Interviewer: We have a ribonuclease inhibitor from Bacteroidota and a 76-residue minibinder.

Target: MKINKETKALTIQGDLITDIHSFYQQINCLFMHQEDWRIGDSLDALEDLLYGNYGILKLHNGIELIWKNHQSSANALGLELTRNYYLKKIEPGSRFNKPFFKQQLAELEAGRGLTYFDKIVEIIRSHENVQLYLV

Starting binder: QRRLYRLKRLFRQYLENEGITEEELREILRELVEAFKNEEELEEFKQYFTQRYPPTERMEQFFRRLREAYEAKRAQ

The two are predicted to dock like this:
Amino acid sequence: MKINKETKALTIQGDLITDIHSFYQQINCLFMHQEDWRIGDSLDALEDLLYGNYGILKLHNGIELIWKNHQSSANALGLELTRNYYLKKIEPGSRFNKPFFKQQLAELEAGRGLTYFDKIVEIIRSHENVQLYLV
Amino acid sequence: QRRLYRLKRLFRQYLENEGITEEELREILRELVEAFKNEEELEEFKQYFTQRYPPTERMEQFFRRLREAYEAKRAQ
């Protein structure tokens, strides 16, 4: 299989990201255009994409991922969204591990936790095949 | 390294969800012990989680069982 030696540039339109789903819509559009399947709306799915080199990652040695208007995304995926994300996991009837997520929520409220935006950035930056630019 | 990545994901799911069976947990333990080349890889796996998550009873119990299974395998 031939791998394109040139780095491919992909652009996230950060001002179009208003929630978790809209973020993954952009990821699927940018990375999975050629595939007949899509990743789900989860941090695990994002990790799987980047580690597994699915989609456009199969065709290039590296990706420059340019996140335009990233502050808009950071605000949309910020403290309020992240708090509600954890609160949903600890609701009565949830099948998630409630003590685990209560602790994550406590760390967030204490100012030591990561927002959902921060978690995405950490995941992307932990993969050497992708260079992230926040602009 | 792909095997260890998959096992990290499975263990994260174990931490985050109810309903993981004992059989599933034993499978994760067996696969981890088989995948580690040495004790350093076991410690790196443990450190990955202890650096990212506050300690929980589930996590502490799992790492105790992992250590026991690893040492039992090495004694063969």
């Amino acid at each position: 299989m031939k791998i394109n030696k040139e780095t491919k540039a992909l652009t996230i339109q950060g001002d179009l990201i208003t929630d978790i789903h809209s973020f993954y819509q952009q990821i699927n559009c940018l990375f999975m255009h050629q595939e007949d399947w899509r990743i789900g709306d989860s941090l695990d799915a994002l990790e799987d994409l980047l580690y597994g080199n699915y989609g456009i990652l199969k065709l290039h040695n590296g990706i420059e991922l340019i996140w335009k208007n990233h502050q808009s995304s950071a605000n949309a995926l910020g403290l309020e969204l992240t708090r509600n994300y954890y609160l949903k996991k600890i609701e009565p009837g949830s099948r998630f591990n409630k003590p685990f997520f209560k602790q994550q929520l406590a760390e967030l409220e204490a100012g030591r936790g990561l927002t959902y935006f921060d978690k995405i950035v950490e995941i992307i930056r932990s993969h050497e095949n992708v260079q992230l630019y926040l602009v | 390294q792909r095997r260890l990545y998959r096992l990290k994901r499975l263990f994260r799911q174990y931490l985050e969800n109810e309903g993981i069976t004992e059989e599933e947990l034993r499978e994760i333990l067996r696969e981890l012990v088989e995948a580690f080349k040495n004790e350093e890889e076991l410690e790196e796996f443990k450190q990955y989680f202890t650096q990212r998550y506050p300690p929980t009873e589930r996590m502490e119990q799992f790492f105790r069982r992992l250590r026991e299974a690893y040492e039992a395998k090495r004694a063969q």

What does the site look like?

Designer: The target offers an acidic helical patch of Asp44, Glu47 and Asp48 beside Tyr51, a loop carrying Arg95 and Asn97, and helical stretches bearing Phe100, Phe101, Gln103 and Gln104, then Glu122, Ile123 and Ser126. All structures and binding effects here are computed from modelled interfaces, with nothing measured.

Interviewer: Before I put the binder mutations Tyr5→His/Glu16→Met/Glu18→Thr on the order sheet, do they hurt binding?

Designer: Yes, predicted binding suffers. In the binder's first helix, Tyr5 hydrogen-bonds to target Asp48 and rests against Tyr51, while Glu16 meets Asn97 and Phe101. Glu18, in the following loop, lies along target Arg95. The variant has no reliable placement, so I can't single out a cause.

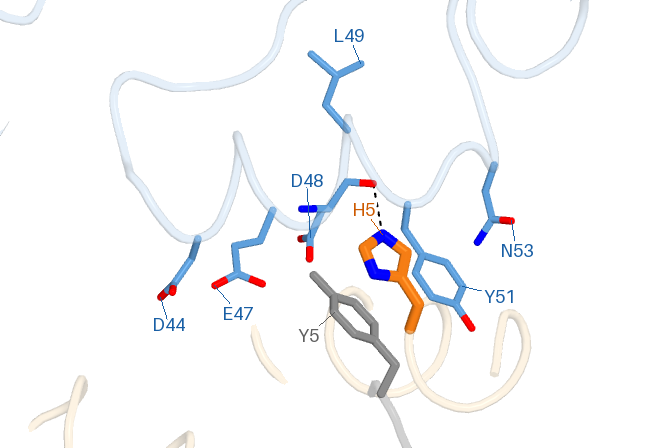
Tyr5→His near target Asp48 and Tyr51, with the old side chain gray, the new one orange and target residues blue. The close-ups each come from a single predicted structure, whose polar contacts are dashed; the description keeps to bonds found in a majority of the models.

Interviewer: Would Glu16→Ala/Glu18→Gln be a step backward?

Designer: Yes, modelled binding worsens. Alanine removes a negative charge near target Asp44, but also most of the side chain that touches Phe101. Glutamine removes the charge beside Arg95. Those losses may outweigh any relief from repulsion, though the pose is too uncertain to tell.

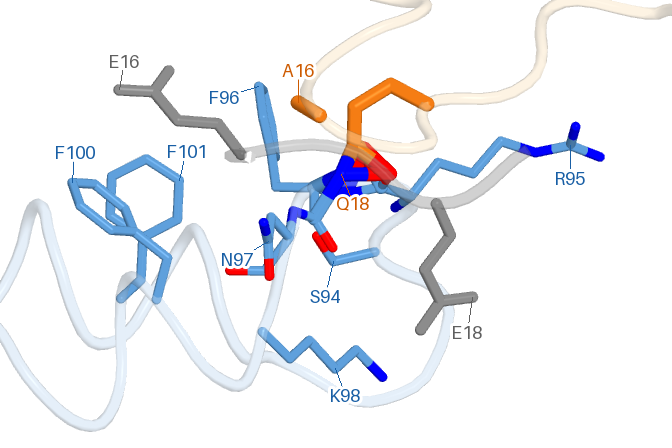
Glu16→Ala/Glu18→Gln with target Arg95, Asn97 and Phe101.

Interviewer: Does Tyr5→Arg/Glu18→Tyr/Tyr53→Gln retain, exceed or fall short of the running best?

Designer: It falls short in the prediction, with no dependable pose. Arginine might seem suited to the acidic patch, but the variant gives up the ring against target Tyr51 and the ring of binder loop residue Tyr53 against Phe100. We keep the starting design.

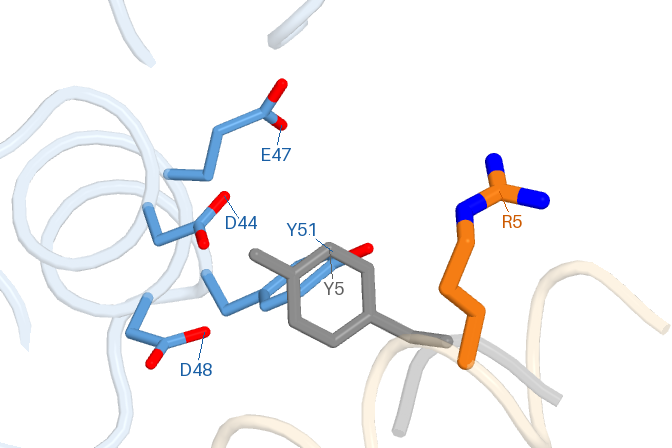
Tyr5→Arg among target Asp44, Glu47, Asp48 and Tyr51.

Interviewer: Will Tyr5→Phe/Gln51→Arg let the binder engage more strongly?

Designer: Yes, much more strongly by prediction, and this becomes the running best. Phe5 gives up the hydrogen bonds to target Asp48 but keeps a ring against Tyr51 and touches Glu47. In the binder's third helix, Gln51 has no consistent partner, whereas Arg51 forms a salt bridge with target Glu122. Binder Gln1 loses its backbone bond to Tyr51. The new charge pair plausibly helps, but neither mutation is tested alone.

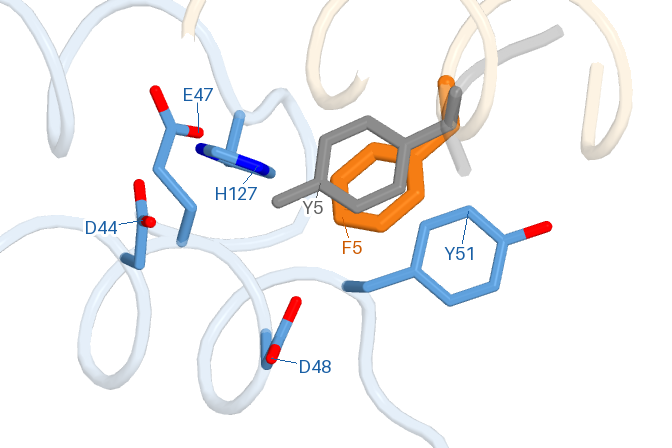
Tyr5→Phe beside target Glu47, Asp48 and Tyr51.

Interviewer: What verdict would you give Leu15→Met/Glu18→Thr?

Designer: Unfavourable; computed binding drops sharply. Met15, in the first helix, keeps leucine's contacts with target Asn97 and Phe100. Thr18 hydrogen-bonds to the Arg95 backbone but no longer lies along that residue, and binder Arg9 loses its salt bridge to Asp48. Those losses may matter more than the contacts binder Arg12 and Arg52 gain.

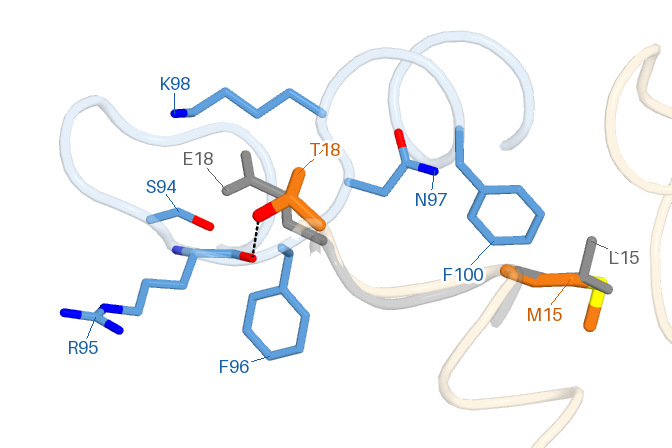
Leu15→Met/Glu18→Thr near target Arg95, Asn97 and Phe100.

Interviewer: How would you describe the impact of Tyr14→Phe/Glu34→Lys?

Designer: Negative, the model suggests. Binder position 14, in the first helix, only grazes target Asn97 with either ring, and position 34, in the second, has no lasting contact before or after. The contacts don't explain this result.

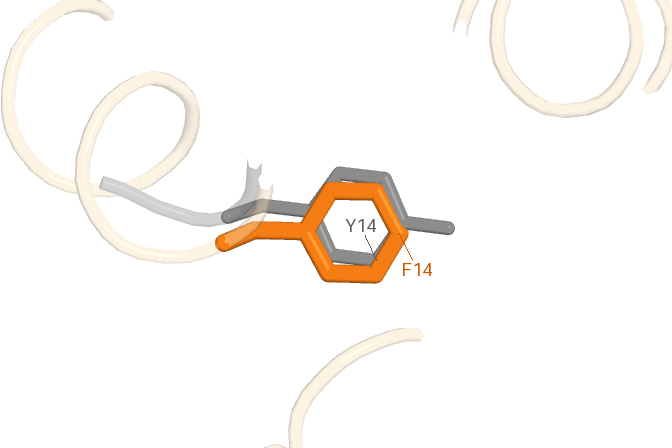
Tyr14→Phe, with no target residue near enough to draw.

Interviewer: Before I order Phe5→Trp/Glu18→Asp, does it hurt binding?

Designer: Yes, it is predicted to. Trp5 adds target Asp48 to its contacts with Glu47 and Tyr51. Asp18 keeps the backbone hydrogen bond to Arg95 but no longer nestles against it. Aspartate has glutamate's charge with less reach, so length may matter, although the bulky tryptophan could also be responsible.

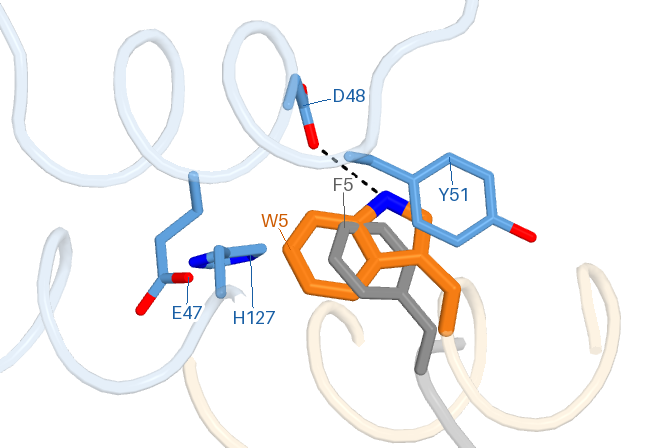
Phe5→Trp against target Glu47, Asp48 and Tyr51.

Interviewer: Would Gln13→Asn/Glu18→Asp/Tyr53→Gly set us back?

Designer: Yes, predicted binding worsens greatly, and the pose becomes uncertain. Binder Gln13, in the first helix, has no regular partner to lose. Position 18 is shortened again, however, and glycine deletes the ring lying against target Phe100 and Gln104, which may leave a gap and loosen the loop.

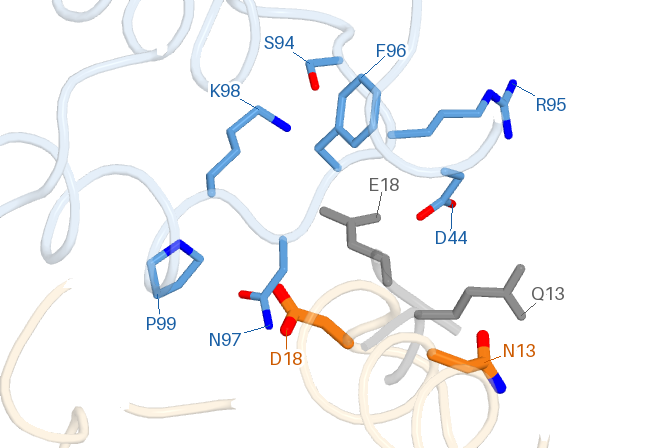
Gln13→Asn/Glu18→Asp overlaid on the earlier pose, near target Asp44, Arg95 and Asn97.

Interviewer: How does Arg12→Ala/Tyr14→Asp/Arg52→Lys compare with the running best?

Designer: It falls far short in the model, without a trustworthy placement. Binder Arg12, in the first helix, forms salt bridges with target Asp44 and Glu47, which alanine cannot. Arg52, in the third, pairs with Glu47, leans on Glu122 and Ile123, and hydrogen-bonds to Ser126. Lysine keeps the charge but lacks arginine's broad bonding group. Asp14 also adds negative charge to a helix facing acids, so any of these could contribute.

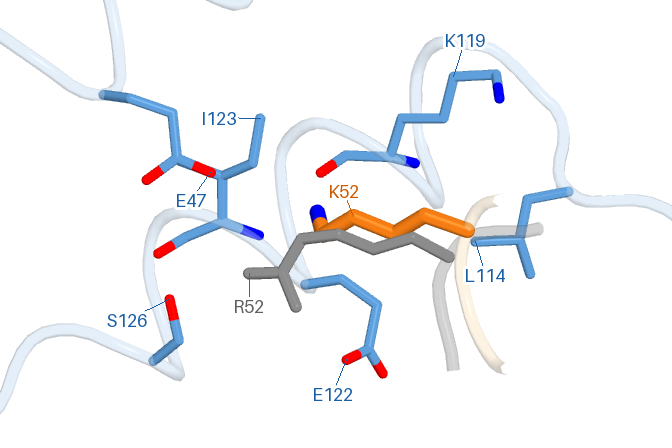
Arg52→Lys overlaid on the earlier pose, among target Glu47, Glu122, Ile123 and Ser126.

Interviewer: Will Arg12→Gly/Glu18→Lys give stronger engagement?

Designer: No, far weaker is the prediction, again with no settled pose. Glycine removes the charge facing target Asp44 and Glu47 and tends to destabilise helices, while Lys18 would put a positive charge beside Arg95. Both look like poor matches.

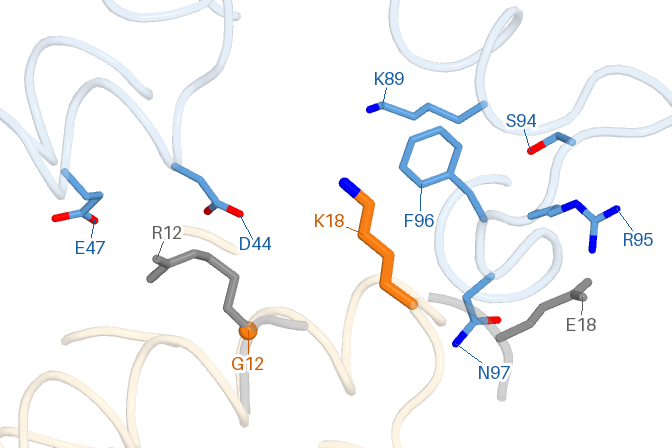
Arg12→Gly/Glu18→Lys overlaid on the earlier pose, near target Asp44, Glu47 and Arg95.

Interviewer: Your verdict on Arg58→Gln?

Designer: Favourable; predicted binding goes up, and we carry it forward. Arg58, in the binder's fourth helix, only brushes target Asn97, and glutamine brushes Asn97 and Phe100. Meanwhile, binder Glu18 gains a salt bridge with Arg95. A smaller, neutral side chain may sit more comfortably near this positively charged target loop.

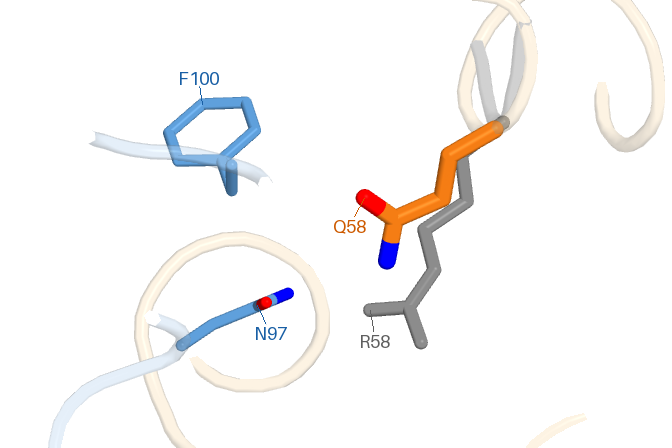
Arg58→Gln beside target Asn97 and Phe100.

Interviewer: What is the impact of Thr56→Ser?

Designer: Negligible, as computed. Without threonine's methyl group, this binder loop residue only skims target Phe100 and Gln103. Binder Arg12 gains contact with Glu47, while Glu16 loses Phe100 and Tyr48 loses Glu47. The methyl seems dispensable, but the running best is unchanged.

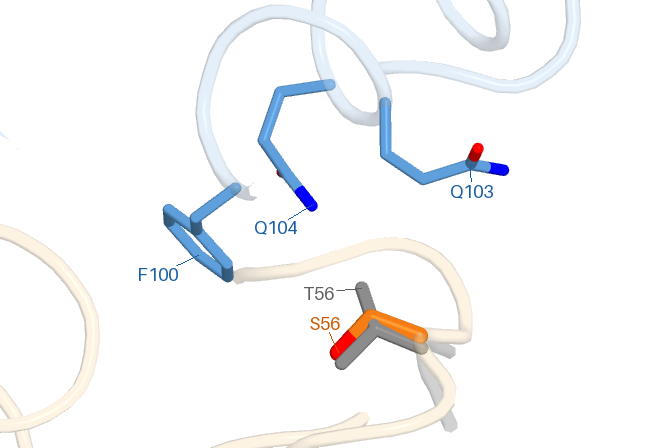
Thr56→Ser near target Phe100, Gln103 and Gln104.

Interviewer: If I order Pro55→Gly, does binding suffer?

Designer: No, it is predicted to be essentially neutral. Proline in this binder loop hardly reaches target Gln103, whereas Gly55 and nearby Glu57 make backbone hydrogen bonds to it. Binder Pro54 loses contact with Gln104, and Glu16 with Phe100. Gains and losses may cancel, and we don't adopt it this round.

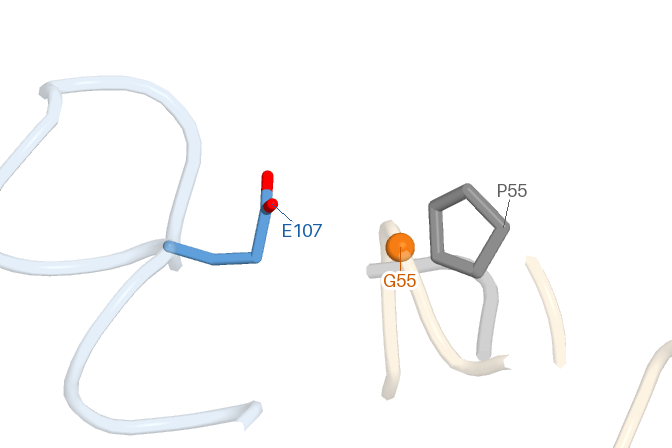
Pro55→Gly with target Glu107.

Interviewer: Would Leu15→Phe be a step backward?

Designer: Yes, a large one in the prediction. Phe15 still touches target Phe100 and keeps the backbone bond to Asn97. Around it, binder Met59 gains contact with Phe100 as Thr56 loses it. These shifts don't explain so large a drop, but with the methionine variant they suggest that leucine's particular shape fits here.

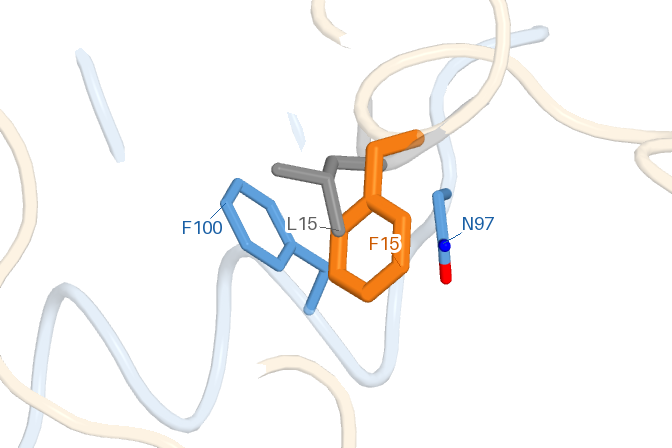
Leu15→Phe beside target Asn97 and Phe100.

Interviewer: Does Gln13→His/Pro55→Gly/Thr56→Ser retain, exceed or fall short of the running best?

Designer: It exceeds it in predicted binding and takes its place. The binder's Gly55 and Glu57 backbones bond to target Gln103, Ser56 rests on Phe100, and Arg12 regains a salt bridge with Glu47, although Glu18 loses its bridge to Arg95. His13 finds no steady partner. Each loop mutation is neutral alone, so they may cooperate, or histidine may help indirectly.

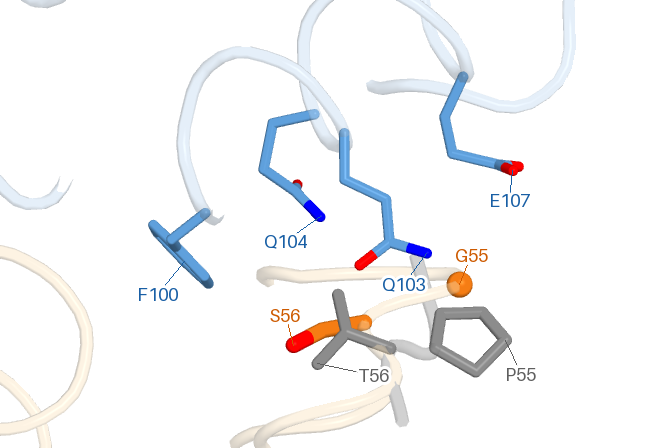
Pro55→Gly/Thr56→Ser near target Phe100, Gln103 and Gln104.

Interviewer: Will Ser56→Leu make the binder hold more strongly?

Designer: No, less strongly, according to the model. Leucine still touches target Phe100, but binder Glu57 loses its hold on Gln103 and Gln58 loses a hydrogen bond to Asn97. Since serine and threonine both fit, I infer that a larger, nonpolar side chain disturbs this loop.

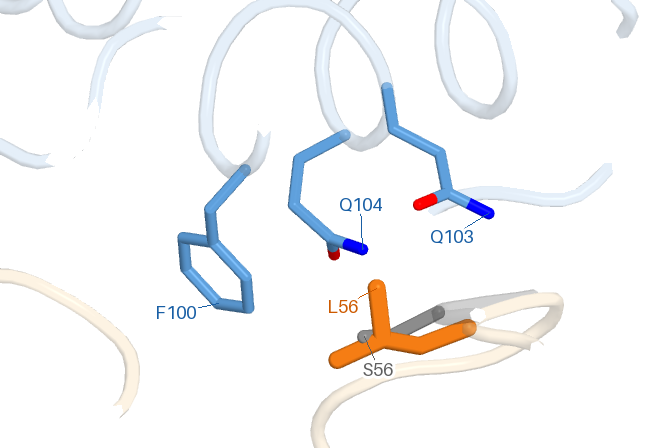
Ser56→Leu near target Phe100, Gln103 and Gln104.

Interviewer: What verdict does Phe5→Leu/Arg51→Leu get?

Designer: Unfavourable; computed binding goes down. Leu5 keeps target Tyr51 but loses Asp48. Binder Leu51 touches Glu122 but cannot pair with its charge, and neighbouring Arg52 loses its salt bridge there too. Nonpolar contact seems a poor substitute for charge pairing, though the lost ring may share the blame.

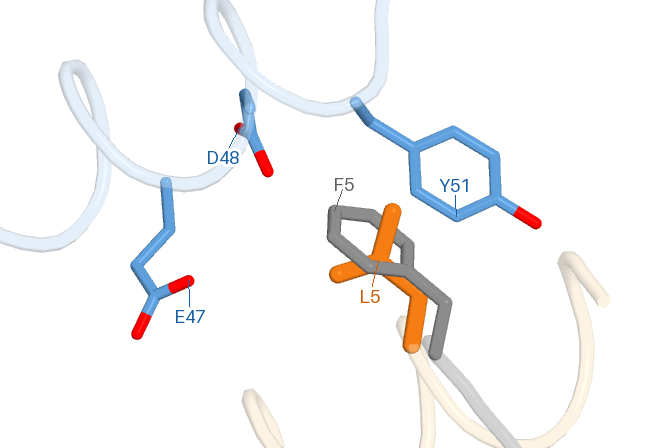
Phe5→Leu beside target Glu47, Asp48 and Tyr51.

Interviewer: How would you describe the impact of Leu15→Trp/Glu18→Gln/Pro54→Tyr?

Designer: Strongly negative, by prediction. Tyr54, in the binder loop, adds contacts with target Glu107 and Arg112, and Trp15 keeps Asn97 and Phe100. But Gln18 holds Arg95 only through the backbone, and binder Arg51 and Arg52 lose contacts with Glu122. The added bulk may shift the binder out of its fit.

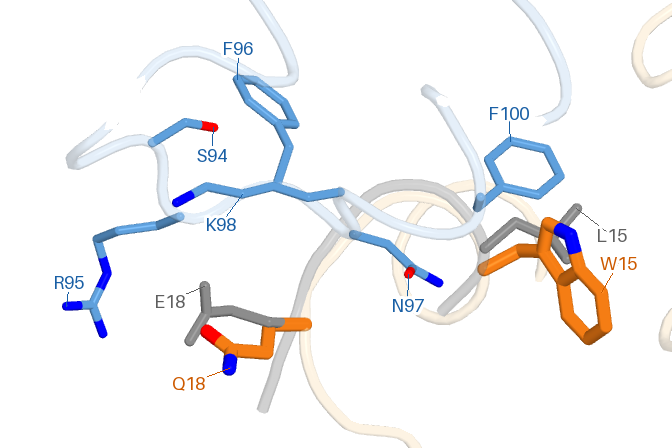
Leu15→Trp/Glu18→Gln near target Arg95, Asn97 and Phe100.

Interviewer: Which design comes out best overall?

Designer: The one carrying Tyr5→Phe/Gln13→His/Gln51→Arg/Pro55→Gly/Thr56→Ser/Arg58→Gln. It is predicted to bind far better than the start, with a confidently modelled interface.

Final binder: QRRLFRLKRLFRHYLENEGITEEELREILRELVEAFKNEEELEEFKQYFTRRYPGSEQMEQFFRRLREAYEAKRAQ

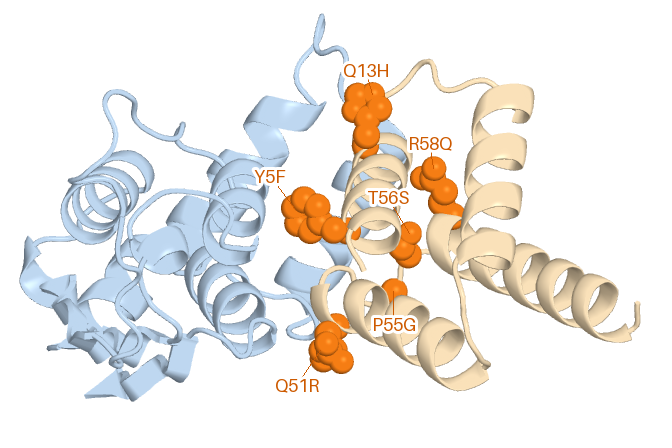
The final complex, with the target pale blue, the binder pale orange and side chains that differ from the start as orange spheres.

Interviewer: So what does this target want from a binder?

Designer: The predictions favour arginines facing its acids: binder Arg9 at Asp48, Arg12 at Asp44 and Glu47, Arg51 at Glu122, and Arg52 between Glu47 and Glu122. They favour phenylalanine at binder position 5 against target Tyr51, Leu15 and Tyr53 against Phe100, and glutamate at 18 along Arg95. Small residues at 55 and 56 suit a loop whose backbone bonds to Gln103, and neutral glutamine does better than arginine at 58.

They disfavour aromatic bulk at 15, leucine at 56, and stripping away the interface arginines or the Tyr53 ring. Every variant that replaces Glu18 also fares worse, though always alongside other mutations. The clearest position-by-position evidence is at 15, 56 and 58, where mutations are tested singly.